# Fitting a minibinder to a CHY-type domain

How does a small helical protein cover oily side chains while satisfying the polar groups scattered among them? That is the problem at this site on a CHY-type domain-containing protein from Saprolegniaceae. Its strands, loops and helices mix aromatic and aliphatic residues with acidic side chains and exposed backbone. Burying hydrocarbon is generally favorable, but a polar group stripped of water needs a new partner.

All structures and binding effects here are model predictions, so experiments might show something different.

Target sequence: MCKHILNVQVAFRAPCCKRWFDCTECHFEVSDHPILAAPEMAFACKQCKKCFRKILSNFTLDDTVCPHCDNNFAIPAVVPD

Starting 65-residue minibinder: SPNYPGPEGAILYQMKSDRARQLVFRFIRALRRGRRRRARRLFRALMREAGGNSKARRLLRMALQ

The predicted pose of the binder on its target:
């Protein structure tokens, strides 16, 4: 469970180590390497639990919702006190 | 503020140097934590690193909003 963002809406699979993380701070805490991106990345929606992929060169403002259930990923983060 | 790693991943794809990667991490962390002054300083540094890369510059502005 992510301790940096209380309302995480989507997880990502880090291309550098092929592990799933809720945020990049989670990756930083457990990794001996910097986070890297790939041309295409995998994500998992926290609401419907389905995975989807995005080609990062084509990322736009419209890429803020789950393609399966319309869950809005672009909400303000709620961080712990 | 970004609650979604997609924009961060897209920025990292455009700005692959070790310096840029560290700045992106710090920038997103500052935004997430509501540290607006720090985020804007890091944004300006990232805009310098991006130079003429119009895709990187657009993504950085999107993340700042």
């Amino acid at each position: 469970m992510c301790k940096h963002i209380l309302n995480v809406q989507v997880a990502f699979r880090a291309p550098c180590c092929k592990r799933w993380f809720d945020c990049t701070e989670c990756h930083f805490e457990v990794s001996d390497h910097p986070i890297l991106a790939a041309p295409e990345m995998a994500f998992a929606c926290k609401q419907c639990k389905k995975c989807f992929r995005k080609i990062l060169s084509n990322f736009t403002l419209d890429d803020t919702v789950c393609p399966h259930c319309d869950n809005n990923f672009a909400i303000p983060a709620v961080v712990p006190d | 503020s970004p609650n979604y790693p997609g924009p961060e991943g897209a920025i990292l794809y455009q700005m692959k140097s070790d310096r840029a990667r560290q700045l992106v991490f710090r920038f997103i962390r500052a935004l997430r934590r509501g540290r607006r002054r720090r985020a804007r300083r890091l944004f300006r540094a990232l805009m310098r690193e991006a130079g003429g890369n119009s895709k990187a510059r657009r993504l950085l502005r999107m993340a700042l909003q």

Each mutant is made from, and compared with, the best design so far, called the parent. Residues belong to the binder unless identified as the target's.

## 1. Mutant p.Arg21Leu

The predicted binding call for p.Arg21Leu is a loss, so the parent stays. Arg21, in helix 2, rests against target Leu36. With leucine there, the binder has no reliable placement, so its contacts cannot tell us whether arginine's reach or its charge is missed.

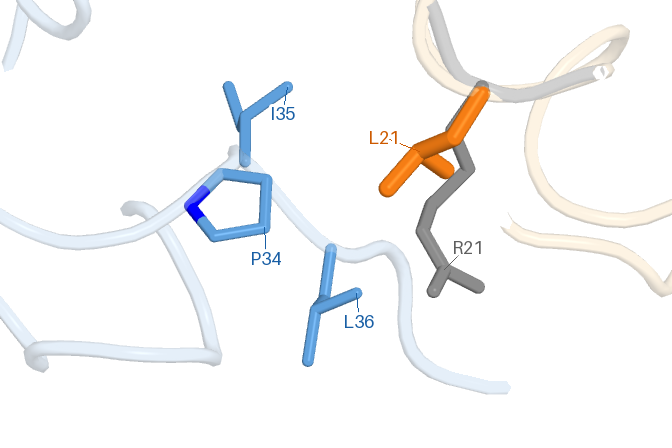
The p.Arg21Leu mutant is laid onto the parent's pose near target Pro34, Ile35 and Leu36, with the old side chain gray, the new one orange and target residues blue. Dashes in these pictures mark polar contacts in a single prediction; the text follows the consensus of the predictions, so the two can differ.

## 2. Mutant p.Pro7Leu

The sequence containing p.Pro7Leu is predicted to bind far more tightly and becomes the parent. Both side chains meet target Phe59 from helix 1, and Arg21 adds contact with target Pro34. Leucine may cover the aromatic ring better or suit the helix better; the contacts alone do not explain so large a gain.

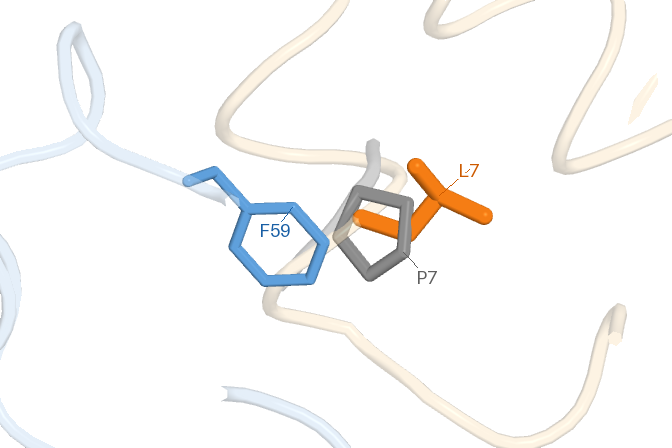
The p.Pro7Leu swap is shown beside target Phe59.

## 3. Mutant p.Pro5Gln/p.Lys55Arg

With p.Pro5Gln/p.Lys55Arg in place, the binder is expected to bind far worse, and the pair is dropped. In helix 1, Pro5 nestles against target Val10, Phe12 and Phe43. Glutamine keeps only the packing against target Phe12, while hydrogen bonding to the target backbone at Val10 and Asp22. In helix 4, Arg55 loses lysine's bond to the backbone of target Ser57. Either swap could be responsible.

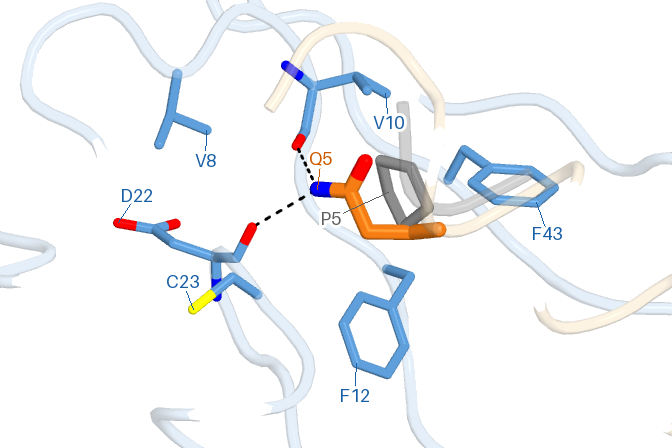
The p.Pro5Gln swap appears among target Val10, Phe12, Asp22 and Phe43.

## 4. Mutant p.Pro5Gln/p.Gly9Leu

The p.Pro5Gln/p.Gly9Leu mutant is predicted to be better able to bind, and both swaps enter the parent. Gly9, in helix 1, only grazes target Met41 and Leu56, whereas leucine reaches target Phe12, Met41 and Phe43. Gln5 again bonds to the backbone of target Val10 and Asp22, and lies against target Phe12, Asp22 and Cys23. Leucine plausibly replaces the nonpolar cover lost with proline, although it is not tested alone.

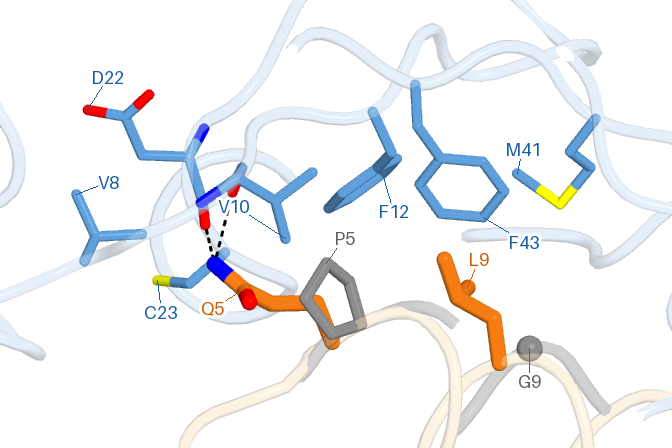
The p.Pro5Gln/p.Gly9Leu swaps are drawn with target Val10, Phe12, Asp22, Met41 and Phe43.

## 5. Mutant p.Gln5Tyr/p.Arg21Ile

The computed binding call for p.Gln5Tyr/p.Arg21Ile is a loss, and neither swap is kept. Tyrosine touches target Val10, Phe43, Phe59 and Phe73 but gives up glutamine's backbone hydrogen bonds. Ile21 loses arginine's bond to the backbone of target Ile35 and finds no lasting partner. The new hydrophobic contact apparently fails to repay these losses.

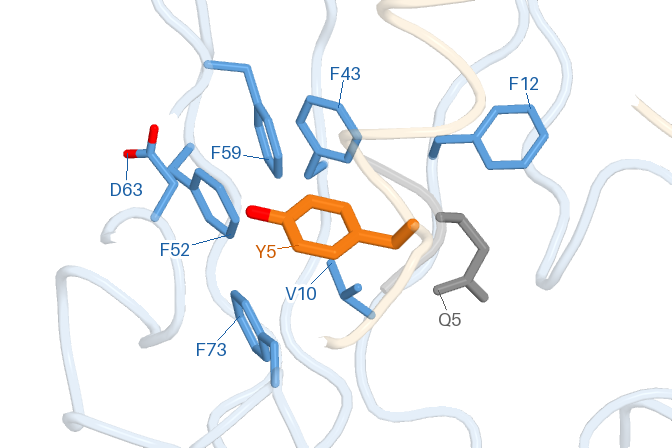
The p.Gln5Tyr swap is shown with target Val10, Phe43, Phe59 and Phe73.

## 6. Mutant p.Tyr4Phe/p.Tyr13Arg

The sequence containing p.Tyr4Phe/p.Tyr13Arg binds about as tightly in the model, so the parent stands. In the opening loop, Phe4 keeps a ring against target Phe59, Thr64 and Phe73, suggesting the hydroxyl is dispensable. In helix 1, Arg13 preserves tyrosine's contacts with target Ala37, Ala38, Pro39 and Leu56. Its added hydrogen bond to the backbone of target Ala37 comes with no net benefit.

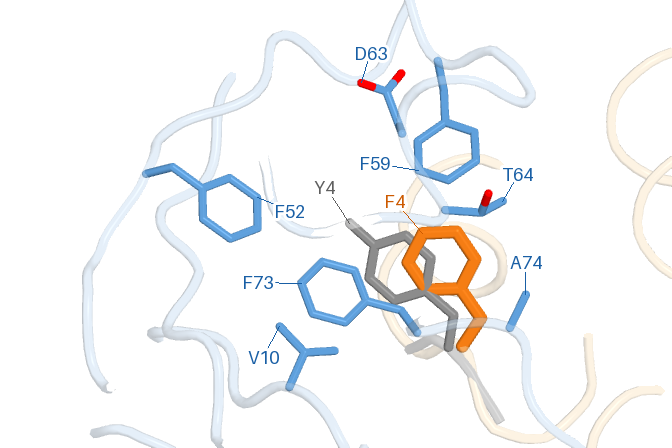
The p.Tyr4Phe swap appears beside target Val10, Phe59, Thr64 and Phe73.

## 7. Mutant p.Gln5His/p.Gln14Glu

With p.Gln5His/p.Gln14Glu in place, the binder is predicted to bind worse, and the pair is set aside. Histidine retains the bonds to the backbone of target Val10 and Asp22. Position 14, in helix 1, only brushes target Ser57 before and after. These contacts offer no clear reason for the loss.

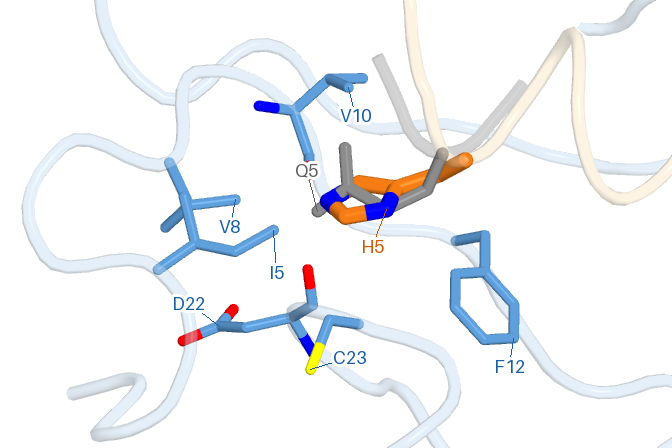
The p.Gln5His swap is drawn with target Val8, Val10, Phe12, Asp22 and Cys23.

## 8. Mutant p.Glu8Lys/p.Arg21His

The p.Glu8Lys/p.Arg21His swaps are expected to leave the binder far less able to bind, and are discarded. In the parent, Glu8 of helix 1 hydrogen bonds to target Thr24, and Arg21 to the backbone of target Ile35. The mutant cannot be placed with confidence. Reversing one charge and shortening the other side chain could disrupt both interactions.

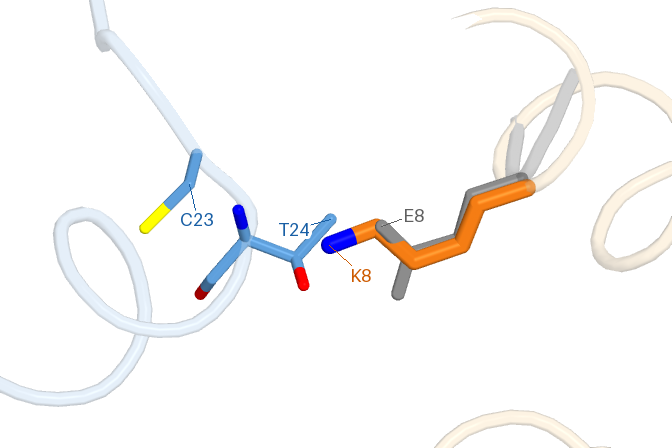
The p.Glu8Lys swap is shown near target Cys23 and Thr24, with the mutant laid onto the parent's pose.

## 9. Mutant p.Tyr4Leu/p.Leu9Glu

The modelled binding call for p.Tyr4Leu/p.Leu9Glu is a loss, leaving the parent in place. Where Tyr4 spans target Val10, Phe59, Thr64 and Phe73, leucine scarcely reaches the last of these. Glu9 stays beside target Phe12 and Met41 but loses target Phe43. Both the missing ring and a charge in oily surroundings may contribute.

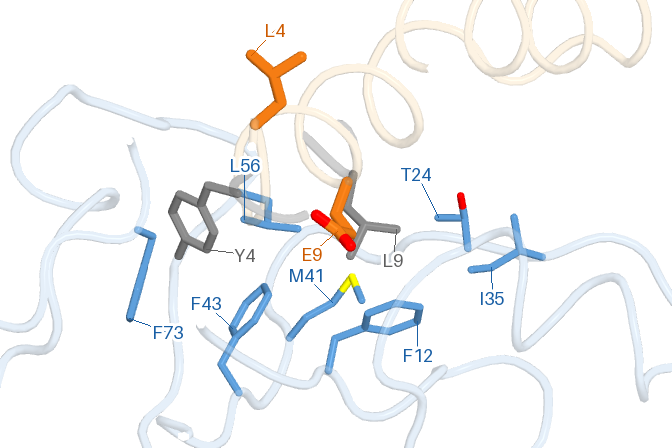
The p.Tyr4Leu/p.Leu9Glu swaps appear with target Phe12, Met41, Phe43 and Phe73.

## 10. Mutant p.Ala10Val

The sequence containing p.Ala10Val is predicted to bind far more loosely and is dropped. Valine, like alanine, meets target Leu56 and Phe59 from helix 1, yet Gln5, Arg21 and Arg58 lose their bonds to the backbone of target Val10, Ile35 and Phe59, respectively. A branched side chain in a tight space may push the whole binder out of register.

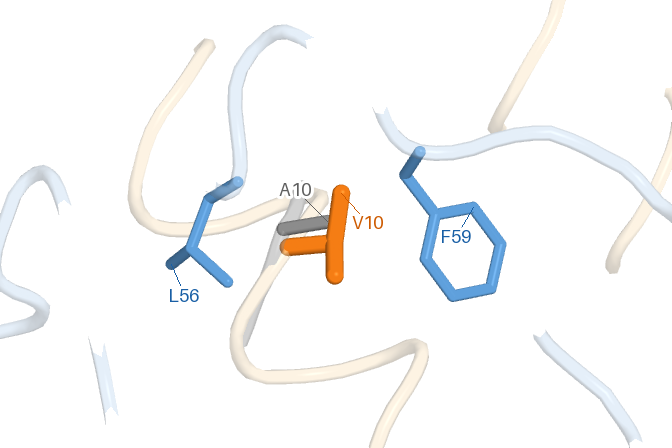
The p.Ala10Val swap is shown against target Leu56 and Phe59.

## 11. Mutant p.Lys55Arg

With p.Lys55Arg in place, the binder is expected to bind about the same, so lysine stays. Arginine keeps the backbone bond to target Ser57 and also leans on that residue. This points toward Gln5 without Leu9 as the trouble in mutant 3, though the parents differ.

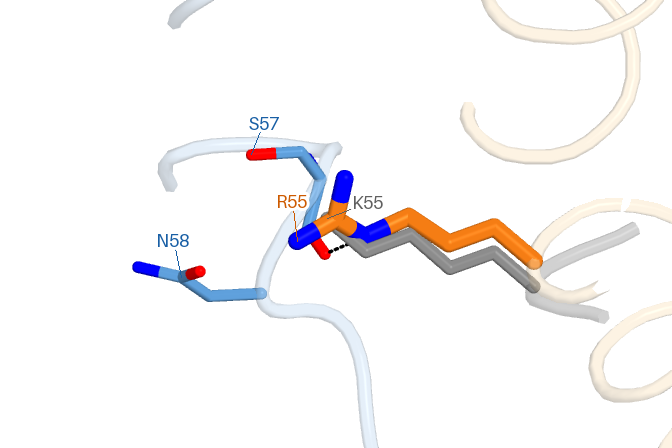
The p.Lys55Arg swap is drawn beside target Ser57 and Asn58.

## 12. Mutant p.Leu7Pro/p.Phe25His

The p.Leu7Pro/p.Phe25His mutant is computed to be less able to bind and is not kept. Pro7 still touches target Phe59, but Met62 no longer does. In helix 2, position 25 moves from target Ile35 to target Glu25. The loss fits the preference for Leu7 in mutant 2, although histidine may share the cost.

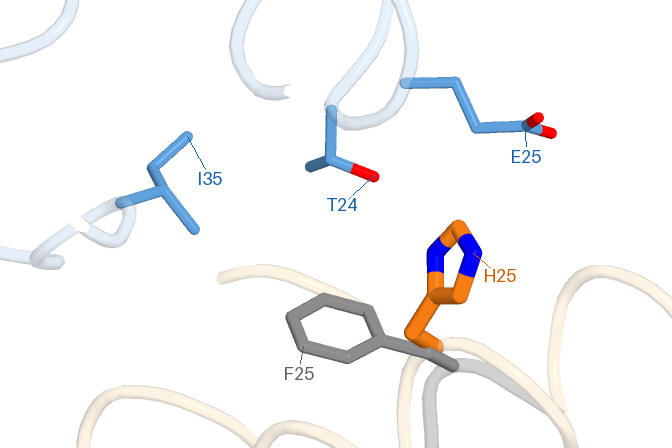
The p.Phe25His swap appears with target Thr24, Glu25 and Ile35.

## 13. Mutant p.Asn3Asp/p.Ala10Ser

The predicted binding call for p.Asn3Asp/p.Ala10Ser is essentially no change, and the parent remains. In the opening loop, Asp3 gives up asparagine's hydrogen bonds to target Asn7 and settles against target Phe73. Ser10 keeps target Phe59 but loses target Leu56. Read alongside the valine result, this suggests that size matters more than polarity at position 10.

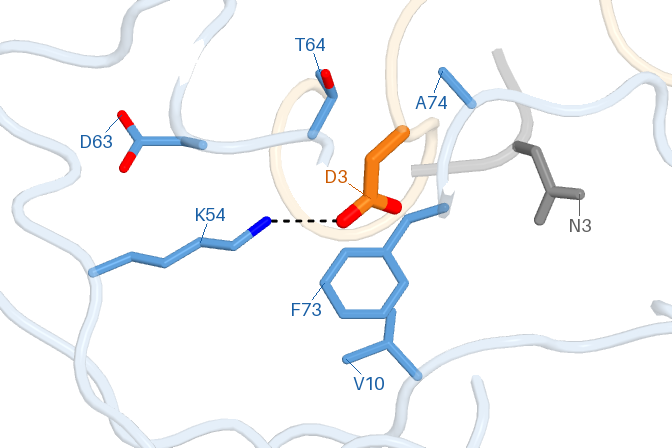
The p.Asn3Asp swap is shown near target Asp63, Thr64 and Phe73, with the parent laid onto the mutant's pose.

## 14. Mutant p.Ser1Val

The sequence containing p.Ser1Val binds with roughly unchanged tightness in the model and is not adopted. Serine lies against target Ala74 and Ile75, while valine only skims the former. The tip of the chain probably contributes little.

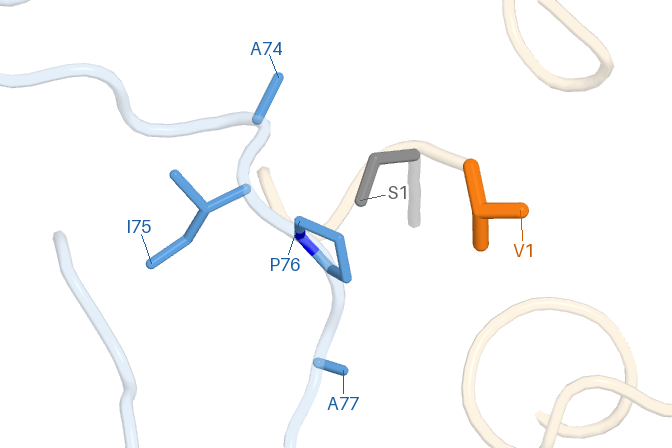
The p.Ser1Val swap is drawn with target Ala74, Ile75, Pro76 and Ala77.

## 15. Mutant p.Glu8Asn/p.Leu9Gln

With p.Glu8Asn/p.Leu9Gln in place, the binder is predicted to bind far worse, so both swaps are dropped. The shorter Asn8 loses target Thr24, and Gln5 loses its backbone bonds. Gln9 still touches target Phe12, Met41 and Phe43, but an amide is presumably a poor match for them. The two swaps' effects cannot be separated here.

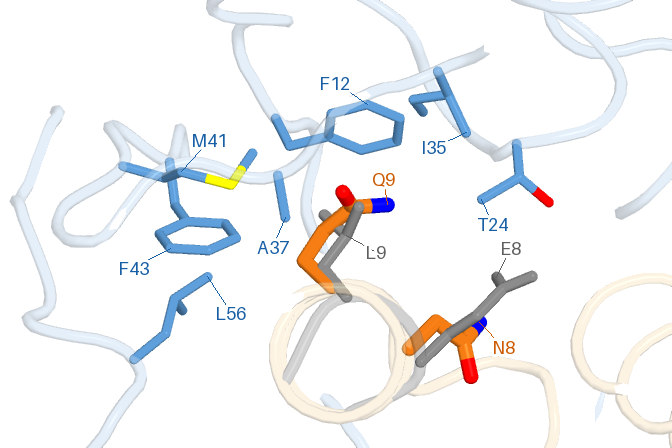
The p.Glu8Asn/p.Leu9Gln swaps appear with target Phe12, Thr24, Met41 and Phe43.

## 16. Mutant p.Tyr13Glu/p.Phe25Met

The p.Tyr13Glu/p.Phe25Met swaps are expected to leave the binder about as able to bind, and the parent stays. Glu13 holds on to target Ala37, Ala38 and Pro39 but not target Leu56. Met25 trades target Ile35 for target Thr24. Neither position seems to require a ring.

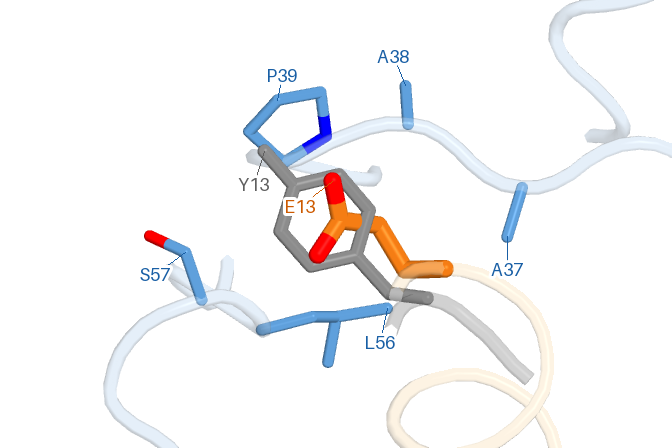
The p.Tyr13Glu swap is shown beside target Ala37, Ala38, Pro39 and Leu56.

## 17. Mutant p.Leu9Glu

The computed binding call for p.Leu9Glu is a large loss, so leucine remains. Glutamate keeps target Phe12 and Met41 but loses target Phe43, and Gln5 slips away from target Phe12 and Cys23. This swap isolates position 9, where the likely penalty is stripping water from a carboxylate beside nonpolar residues. The contacts do not explain why mutant 9, which also carries it, suffers less.

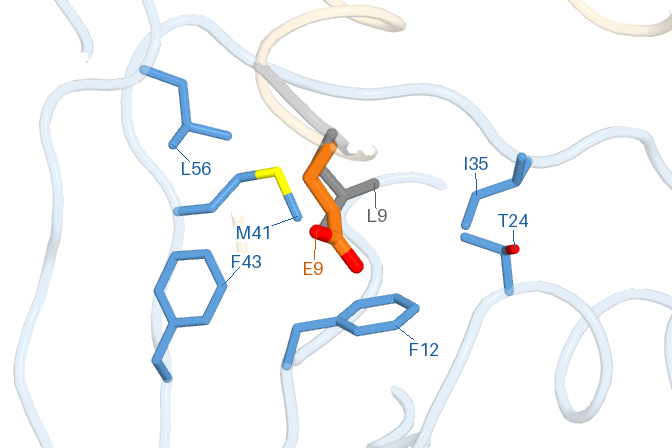
The p.Leu9Glu swap is drawn among target Phe12, Met41 and Phe43.

## 18. Mutant p.Gln5His/p.Met62Lys

The sequence containing p.Gln5His/p.Met62Lys is predicted to bind more loosely and is set aside. His5 keeps the backbone bond to target Asp22 but not to target Val10. In helix 4, Met62 covers target Phe59, Thr60 and Leu61, while lysine reaches only the last. Both His5 mutants lose ground, but each carries a second swap.

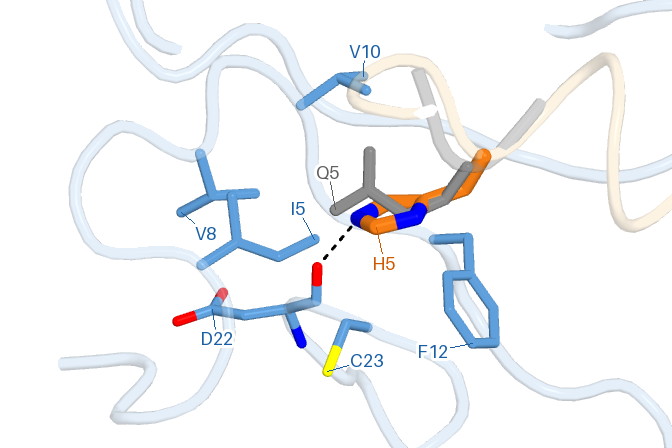
The p.Gln5His swap appears with target Val10, Phe12, Asp22 and Cys23.

## 19. Mutant p.Ser1Met/p.Leu7Ile

With p.Ser1Met/p.Leu7Ile in place, the binder is expected to bind about the same, and neither swap is kept. Met1 keeps target Ala74 and exchanges target Ile75 for target Phe59 and Thr64. Ile7 meets target Phe59 as leucine does, suggesting that either aliphatic shape serves.

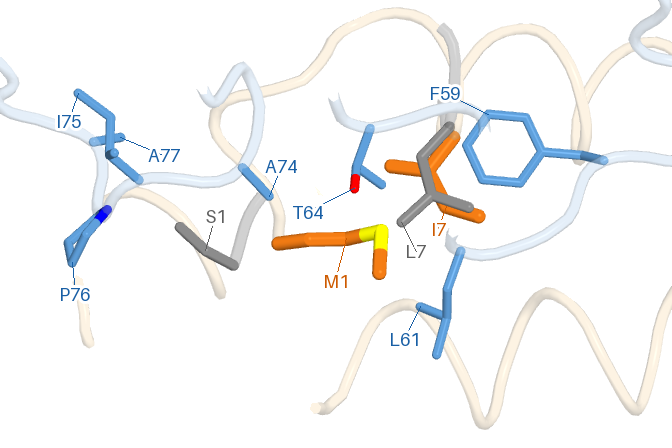
The p.Ser1Met/p.Leu7Ile swaps are shown with target Phe59, Thr64, Ala74 and Ile75.

## What this target wants

The best design overall is mutant 4, which carries p.Pro5Gln/p.Pro7Leu/p.Gly9Leu relative to the start. It is predicted to bind far better than the starting design, with a confidently modelled interface.

Final sequence: SPNYQGLELAILYQMKSDRARQLVFRFIRALRRGRRRRARRLFRALMREAGGNSKARRLLRMALQ

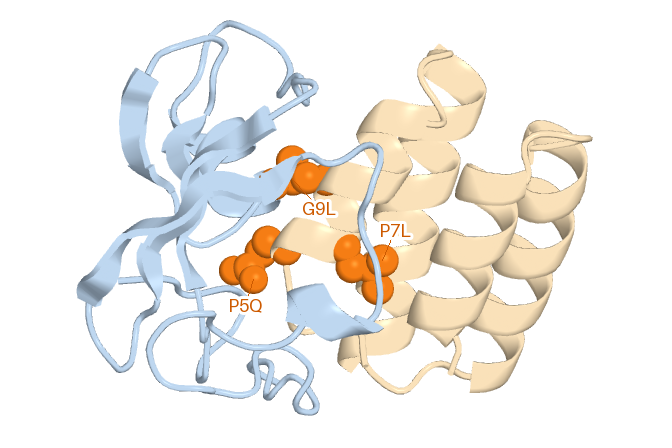
The whole final complex shows the target in pale blue, the binder in pale orange and the side chains that differ from the start as orange spheres.

The predictions favor an interface carried by helix 1 and the loop before it. Position 7 suits leucine or isoleucine against target Phe59, and position 9 suits leucine against target Phe12, Met41 and Phe43. Position 10 does best small, and position 4 appears to prefer an aromatic ring. Met62 adds nonpolar cover from helix 4.

Around this core, the predictions favor keeping hydrogen bonds from Glu8 to target Thr24, from Arg21 to the backbone of target Ile35 and, when Leu9 is present, from Gln5 to the backbone of target Val10 and Asp22. Of these residues, only Arg21 is tested alone. Positions 1, 3, 13, 25 and 55 accept some variation with little predicted effect.

The clearest things to avoid are a negative charge at position 9, branched bulk at 10, proline at 7 and leucine at 21. Paired swaps also caution against an amide at position 9 and against replacing Glu8.